# A nanobody against a bacterial N-succinyltransferase

A valine on a surface loop offered a greasy handhold on the target, bacterial 2,3,4,5-tetrahydropyridine-2,6-dicarboxylate N-succinyltransferase. Nearby strands mixed hydrophobic and charged side chains, and a helix bordered the site. Every structure and outcome below came from computer prediction, and none was measured at the bench.

Target sequence: MPVVVEDGAFIGSRSIIVEGVRIKKGAVIGANVTLTSSTPIIDVTGKEPVEVKGVVEENSVVIPGTRPKEFPSGIFNTPCALVIGKRKESTDEKTSLNDALRTFGVEV

Starting nanobody: QVQLVESGGGLVQPGGSLRLSCAASGFTFPININAWFRQAPGKEREGVSWLISSNGITTYVDSVKDRFTISRHNANNTVYLQMNMLKPEDTAIYYCAAFVFPVERGKDKIYLYWGQGTQVTVSS

Numbering runs sequentially along each chain, with no antibody scheme. In the starting model, the binder's Ile33, Trp50 and Phe99 surrounded that valine, the target's Val44. All swaps were made in the binder, and each variant was compared with the parent sequence, meaning the best design up to that point.

## Asp108Glu

Asp108Glu, in CDR3, ranked higher and became the parent sequence. The aspartate had made a backbone hydrogen bond to the target's Arg67, whereas the glutamate only grazed Arg67, Pro68 and Lys69. The binder's Gly106, however, gained a backbone hydrogen bond to the target's Glu70, so the benefit may have come from a resettling of CDR3.

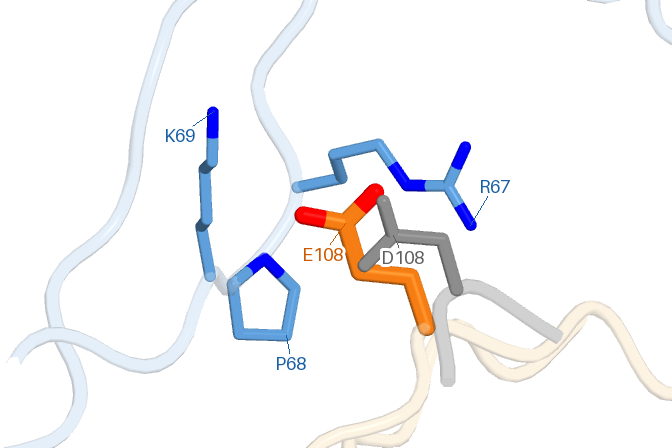
Asp108Glu, with the old side chain gray, the new one orange and the target's Arg67, Pro68 and Lys69 blue. Here and below, any dashes link polar atoms that lie close in one sampled model; the text goes by what most predictions agree on, which may be fewer bonds.

## Trp50Val and Thr59Met

With Trp50Val and Thr59Met in CDR2, predicted binding was far weaker. Trp50 had covered the target's Val44 and Thr45 and hydrogen-bonded to the Val44 backbone, while Thr59 had rested on the target's Ile84. No reliable pose emerged. Valine lacks the indole's breadth and hydrogen-bond donor, but methionine may have shared the blame.

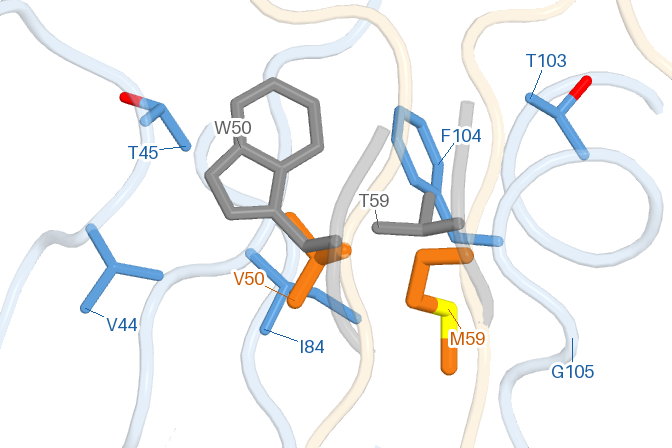
Trp50Val and Thr59Met with the target's Val44, Thr45, Ile84 and Phe104.

## Leu112Ala

Leu112Ala, in CDR3, ranked much lower. Leucine had lain against the target's Lys47 and Pro49, and alanine reached only the proline. The binder's Trp50 also stopped packing against Val44, and its Arg45 came near the like-charged Lys47. A long nonpolar side chain probably helped seat this target loop.

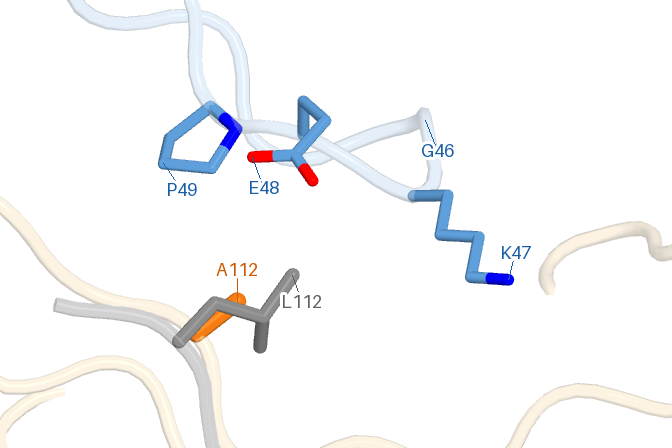
Leu112Ala beside the target's Lys47, Glu48 and Pro49.

## Phe101Tyr

Predicted affinity fell sharply with Phe101Tyr. This CDR3 phenylalanine had nestled among the target's Ile42, Arg67, Pro68 and Leu82, but tyrosine lost Ile42 and Leu82. The binder's Gly106 and Ile110 also let go of the target's Glu70 and Glu51, respectively. The hollow seemed to leave little room for an added hydroxyl.

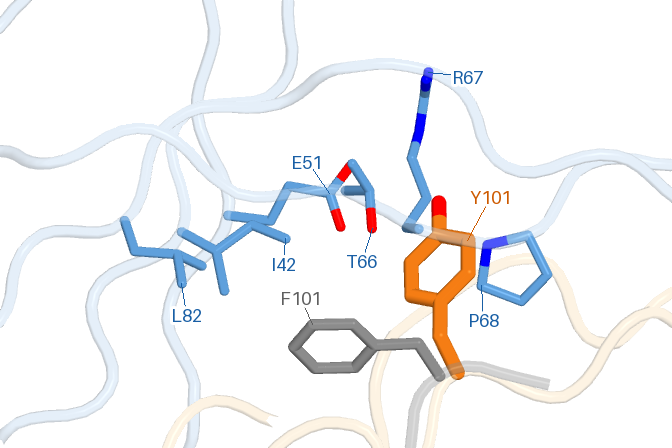
Phe101Tyr among the target's Ile42, Arg67, Pro68 and Leu82.

## Lys109Asp

Lys109Asp, also in CDR3, made predicted binding much weaker. Lysine had only brushed the target's Arg67, and aspartate held no lasting contact. The Gly106 bond and Trp50's packing against the target's Val44 disappeared too. So faint a direct contact hardly explained the drop; reversing the charge perhaps reshaped CDR3.

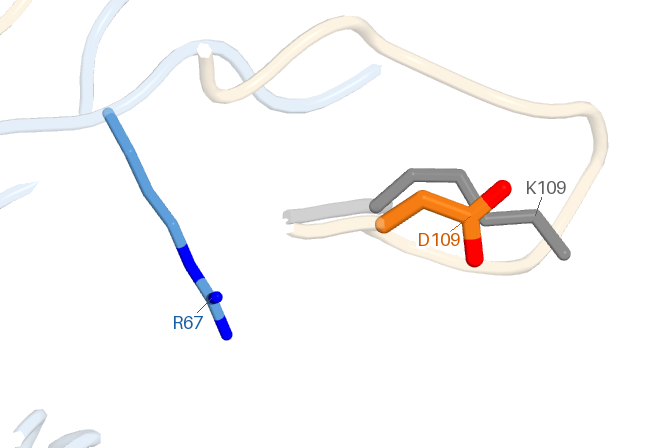
Lys109Asp near the target's Arg67.

## Asn55Ile and Arg105Tyr

The variant carrying Asn55Ile and Arg105Tyr ranked lower. In CDR2, Asn55 had hydrogen-bonded to the backbone of the target's Pro64, which isoleucine merely skimmed. In CDR3, tyrosine lost the arginine's faint touch on the target's Glu70. Either loss of polar chemistry could have contributed.

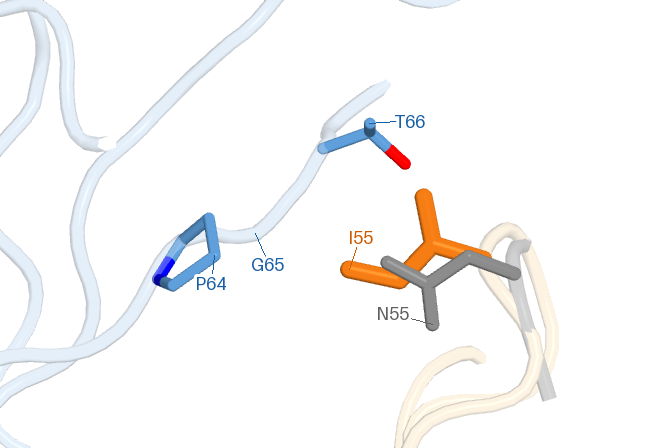
Asn55Ile by the target's Pro64, Gly65 and Thr66, with the old binder laid onto the new pose.

## Phe99Tyr and Glu108Asp

Pairing Phe99Tyr with Glu108Asp lowered predicted affinity. Phe99, in CDR3, had spanned the target's Val44 and Pro49. Tyrosine kept Val44 and hydrogen-bonded to its backbone, but gave up the proline. Aspartate recovered the backbone bond to the target's Arg67 while the Gly106 bond vanished. Since this reversed an earlier gain, the tyrosine's own effect stayed unclear.

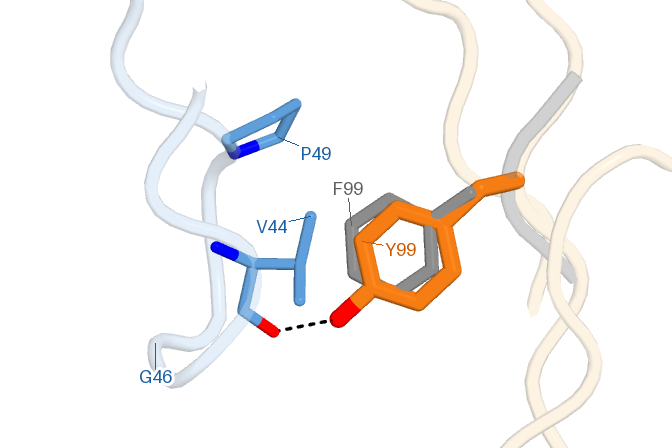
Phe99Tyr with the target's Val44, Gly46 and Pro49.

## Ile57Met

Ile57Met, in CDR2, left the ranking essentially unchanged, and the parent sequence was kept. Both side chains leaned on the target's Ile63. The position apparently accepted a flexible hydrophobic chain in place of a branched one.

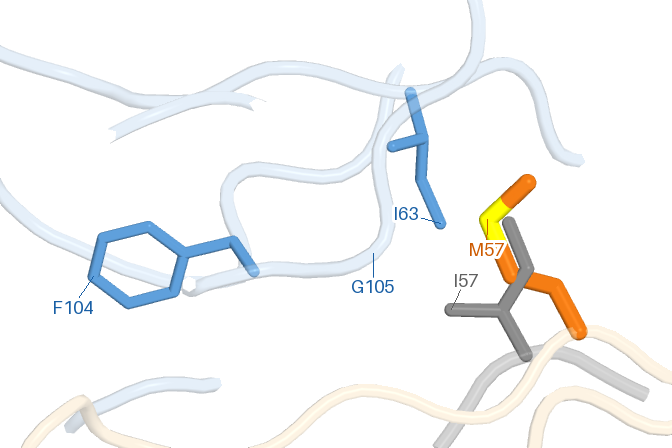
Ile57Met beside the target's Ile63, Phe104 and Gly105.

## Ile110Val and Leu112Met

Predicted binding stayed about level with Ile110Val and Leu112Met, and neither CDR3 swap was retained. The shorter valine kept the target's Ile42 and Pro49 but lost Glu51. Methionine kept the target's Lys47 and Pro49 and added Glu48. Both swaps may have been harmless, or their effects may have cancelled.

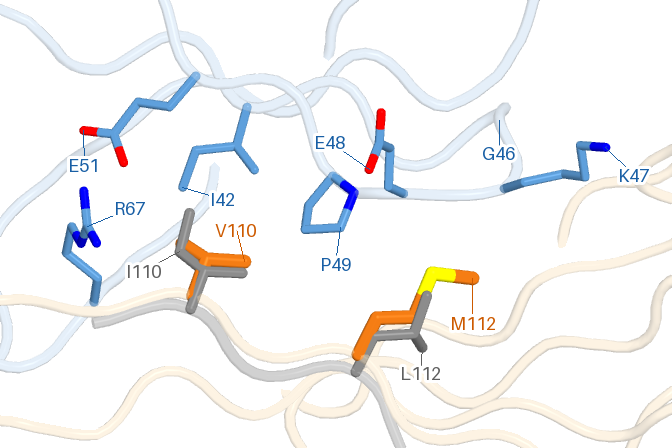
Ile110Val and Leu112Met along the target's Ile42, Lys47, Glu48, Pro49 and Glu51.

## Ile52Ser and Phe99Tyr

Ile52Ser with Phe99Tyr ranked far lower. Ile52, in CDR2, had covered the target's Ile63 and Leu82, and Phe99 had covered Val44 and Pro49. The variant could not be placed with confidence. A small polar serine would suit that hydrophobic strand surface poorly, although its effect was not separated from the tyrosine's.

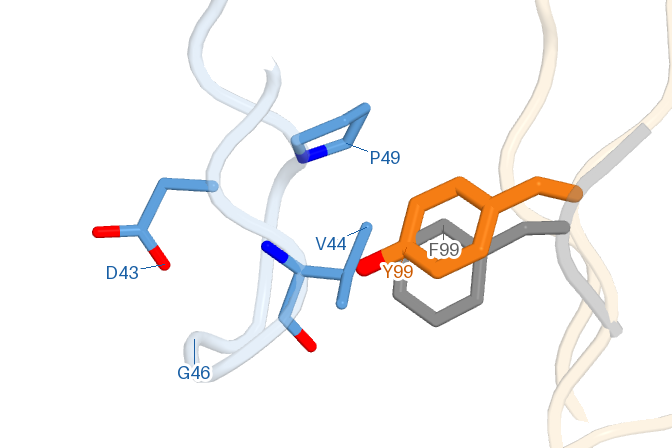
Phe99Tyr near the target's Val44 and Pro49, with the variant laid onto the earlier design's pose.

## Ile52Val and Phe101Tyr

Combining Ile52Val and Phe101Tyr gave much lower predicted affinity. Both original side chains had touched the target's Leu82, and the variant had no dependable pose. Phe101Tyr had already been very costly alone, so this result said little about valine.

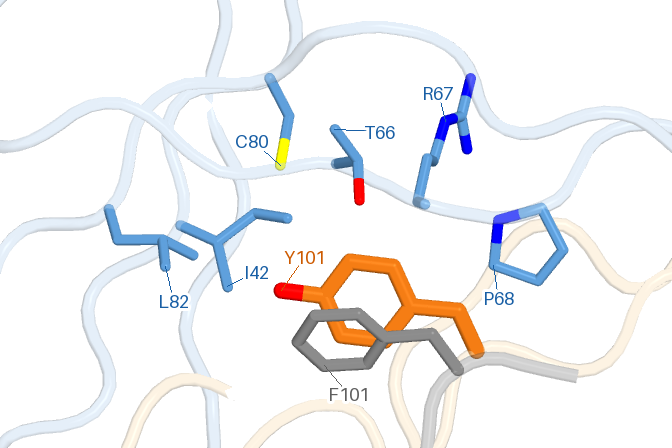
Phe101Tyr with the target's Ile42, Arg67, Pro68 and Leu82.

## Ile33Met and Phe101Trp

Ile33Met plus Phe101Trp dropped far down the ranking. Ile33, in CDR1, had bridged the target's Val44 and Leu82, next to the hollow holding Phe101. The resulting pose was too uncertain to interpret. Tryptophan may have overfilled the hollow, or methionine may have fitted the bridge poorly.

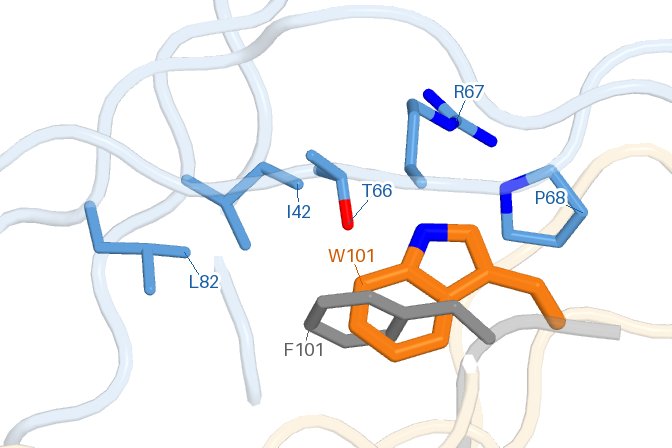
Phe101Trp among the target's Ile42, Arg67, Pro68 and Leu82.

## Phe99Val

Phe99Val greatly weakened predicted binding. Where the ring had reached the target's Val44 and Pro49, the new side chain scarcely met Val44. The binder's framework Phe37 also lost the target's Gly46, and Trp50 lost its packing against Val44. Hydrophobicity without reach seemed insufficient to hold this loop.

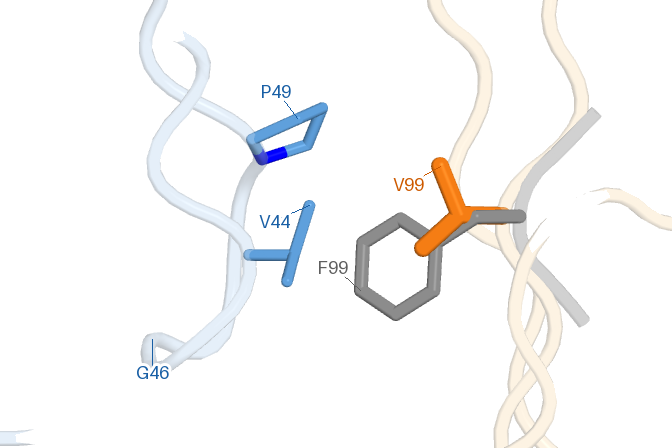
Phe99Val facing the target's Val44, Gly46 and Pro49.

## Ile33Tyr

The Ile33Tyr variant ranked much lower. Isoleucine had fitted against the target's Val44 and Leu82, whereas tyrosine yielded no trustworthy pose. A bulky ring with a polar tip was plausibly too much for this nonpolar spot.

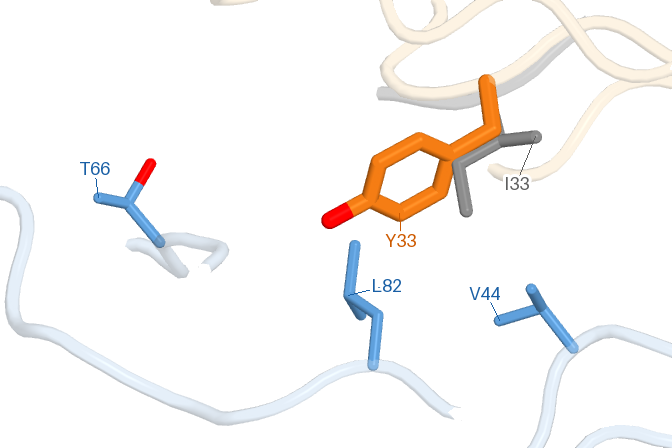
Ile33Tyr by the target's Val44, Thr66 and Leu82.

## Ile52Leu and Glu108Met

Predicted affinity was lower for Ile52Leu with Glu108Met. Leucine preserved the contacts with the target's Ile63 and Leu82, but the binder's Asn55 lost its bond to Pro64 and its Ile57 slipped off Ile63. Methionine lost the glutamate's light contact with the target's Arg67, Pro68 and Lys69. Altered branching in CDR2 and the missing negative charge were both possible causes.

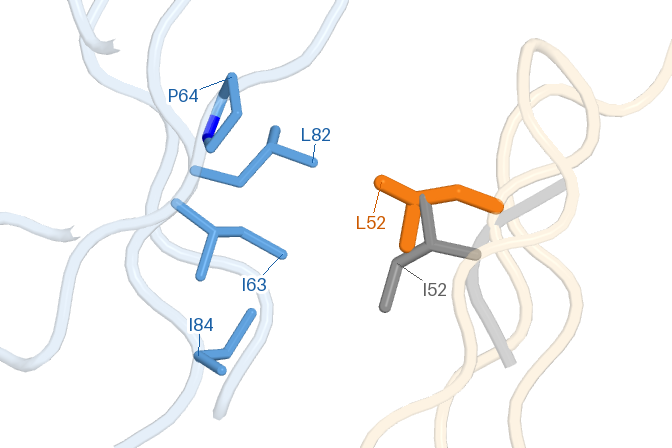
Ile52Leu against the target's Ile63, Pro64, Leu82 and Ile84.

## Phe101Gln

With Phe101Gln, predicted binding became far weaker. The ring's contacts with the target's Ile42, Arg67, Pro68 and Leu82 gave way to an unreliable pose. Taken with the tyrosine and tryptophan variants, this suggested that the hollow preferred a wholly nonpolar group of phenylalanine's size.

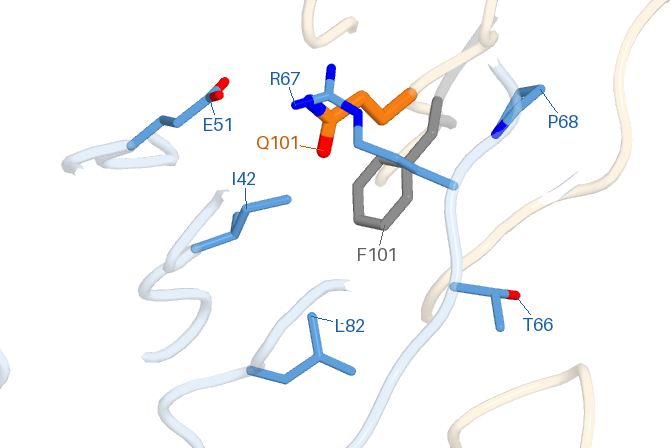
Phe101Gln near the target's Ile42, Arg67, Pro68 and Leu82, with the variant laid onto the earlier design's pose.

## Asn55Asp and Glu108Asp

Asn55Asp and Glu108Asp together ranked lower. Asp55, lacking the amide donor, lost the bond to the target's Pro64 backbone. Asp108 formed a salt bridge with the target's Lys69, but the Gly106 bond to Glu70 was again absent. A new salt bridge therefore did not guarantee a better design.

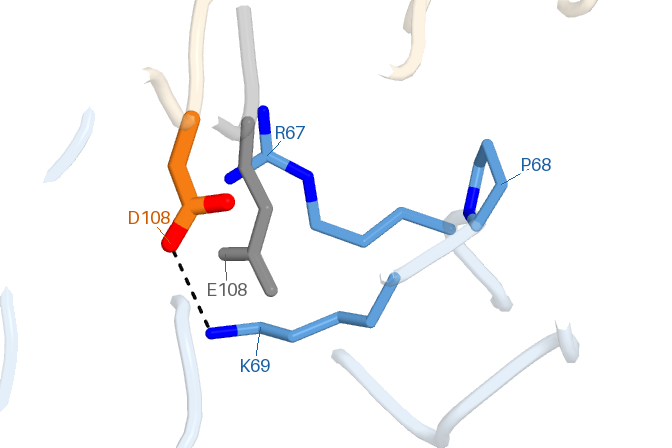
Glu108Asp beside the target's Arg67, Pro68 and Lys69.

## Ile52Val and Ile57Phe

Ile52Val with Ile57Phe gave much stronger predicted binding, and both swaps entered the parent sequence. Valine kept the target's Leu82 but released Ile63. Phenylalanine held Ile63 and extended to the target's Ile84 and Gly105. The smaller residue may have made room for the ring, though neither swap was tested alone. Asn55 lost its bond to the target's Pro64, so that bond was dispensable in this setting.

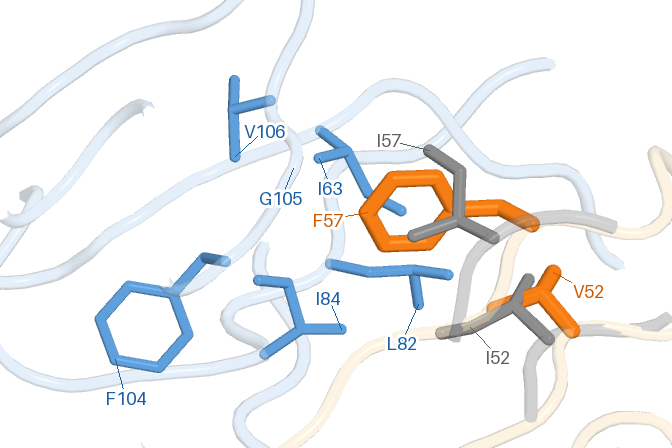
Ile52Val and Ile57Phe with the target's Ile63, Leu82, Ile84 and Gly105.

## The resulting design

The best design carried Ile52Val, Ile57Phe and Asp108Glu and ranked far above the start. In its confidently modelled interface, Glu108 formed a salt bridge with the target's Arg67, and the binder's framework Asp62 and Lys65 hydrogen-bonded to the target's helix.

Final sequence: QVQLVESGGGLVQPGGSLRLSCAASGFTFPININAWFRQAPGKEREGVSWLVSSNGFTTYVDSVKDRFTISRHNANNTVYLQMNMLKPEDTAIYYCAAFVFPVERGKEKIYLYWGQGTQVTVSS

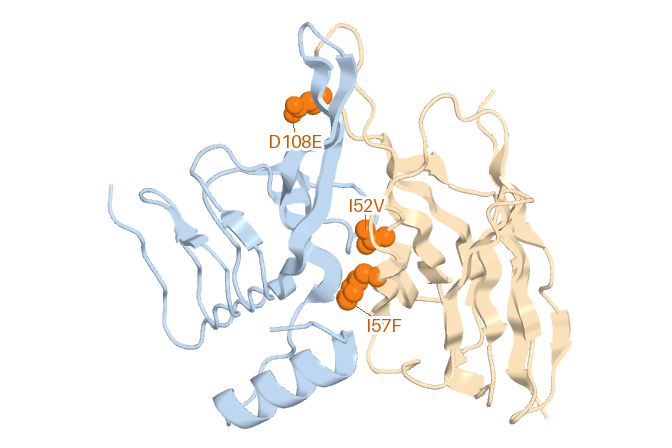
The whole final complex, with the target pale blue, the binder pale orange and side chains that differ from the start as orange spheres.

## What this target wants from a binder

The predictions favored close hydrophobic packing around the target's Val44 and Pro49, supplied by a compact Ile33, aromatic Trp50 and Phe99, and a long nonpolar residue at binder position 112. The hollow between the target's Ile42, Arg67, Pro68 and Leu82 was best served by Phe101. Across the target's Ile63, Leu82 and Ile84, the preferred pairing was a small Val52 with a broad Phe57. Along the target's charged stretch from Arg67 to Glu70, the models favored Glu108 and Lys109 in the binder.

The predictions argued against shrinking binder positions 99 or 112 to valine and alanine, respectively, putting tyrosine at 33, adding polarity at 101, or reversing the charge at 109. New polar bonds were a poor guide when they came at the expense of existing contacts.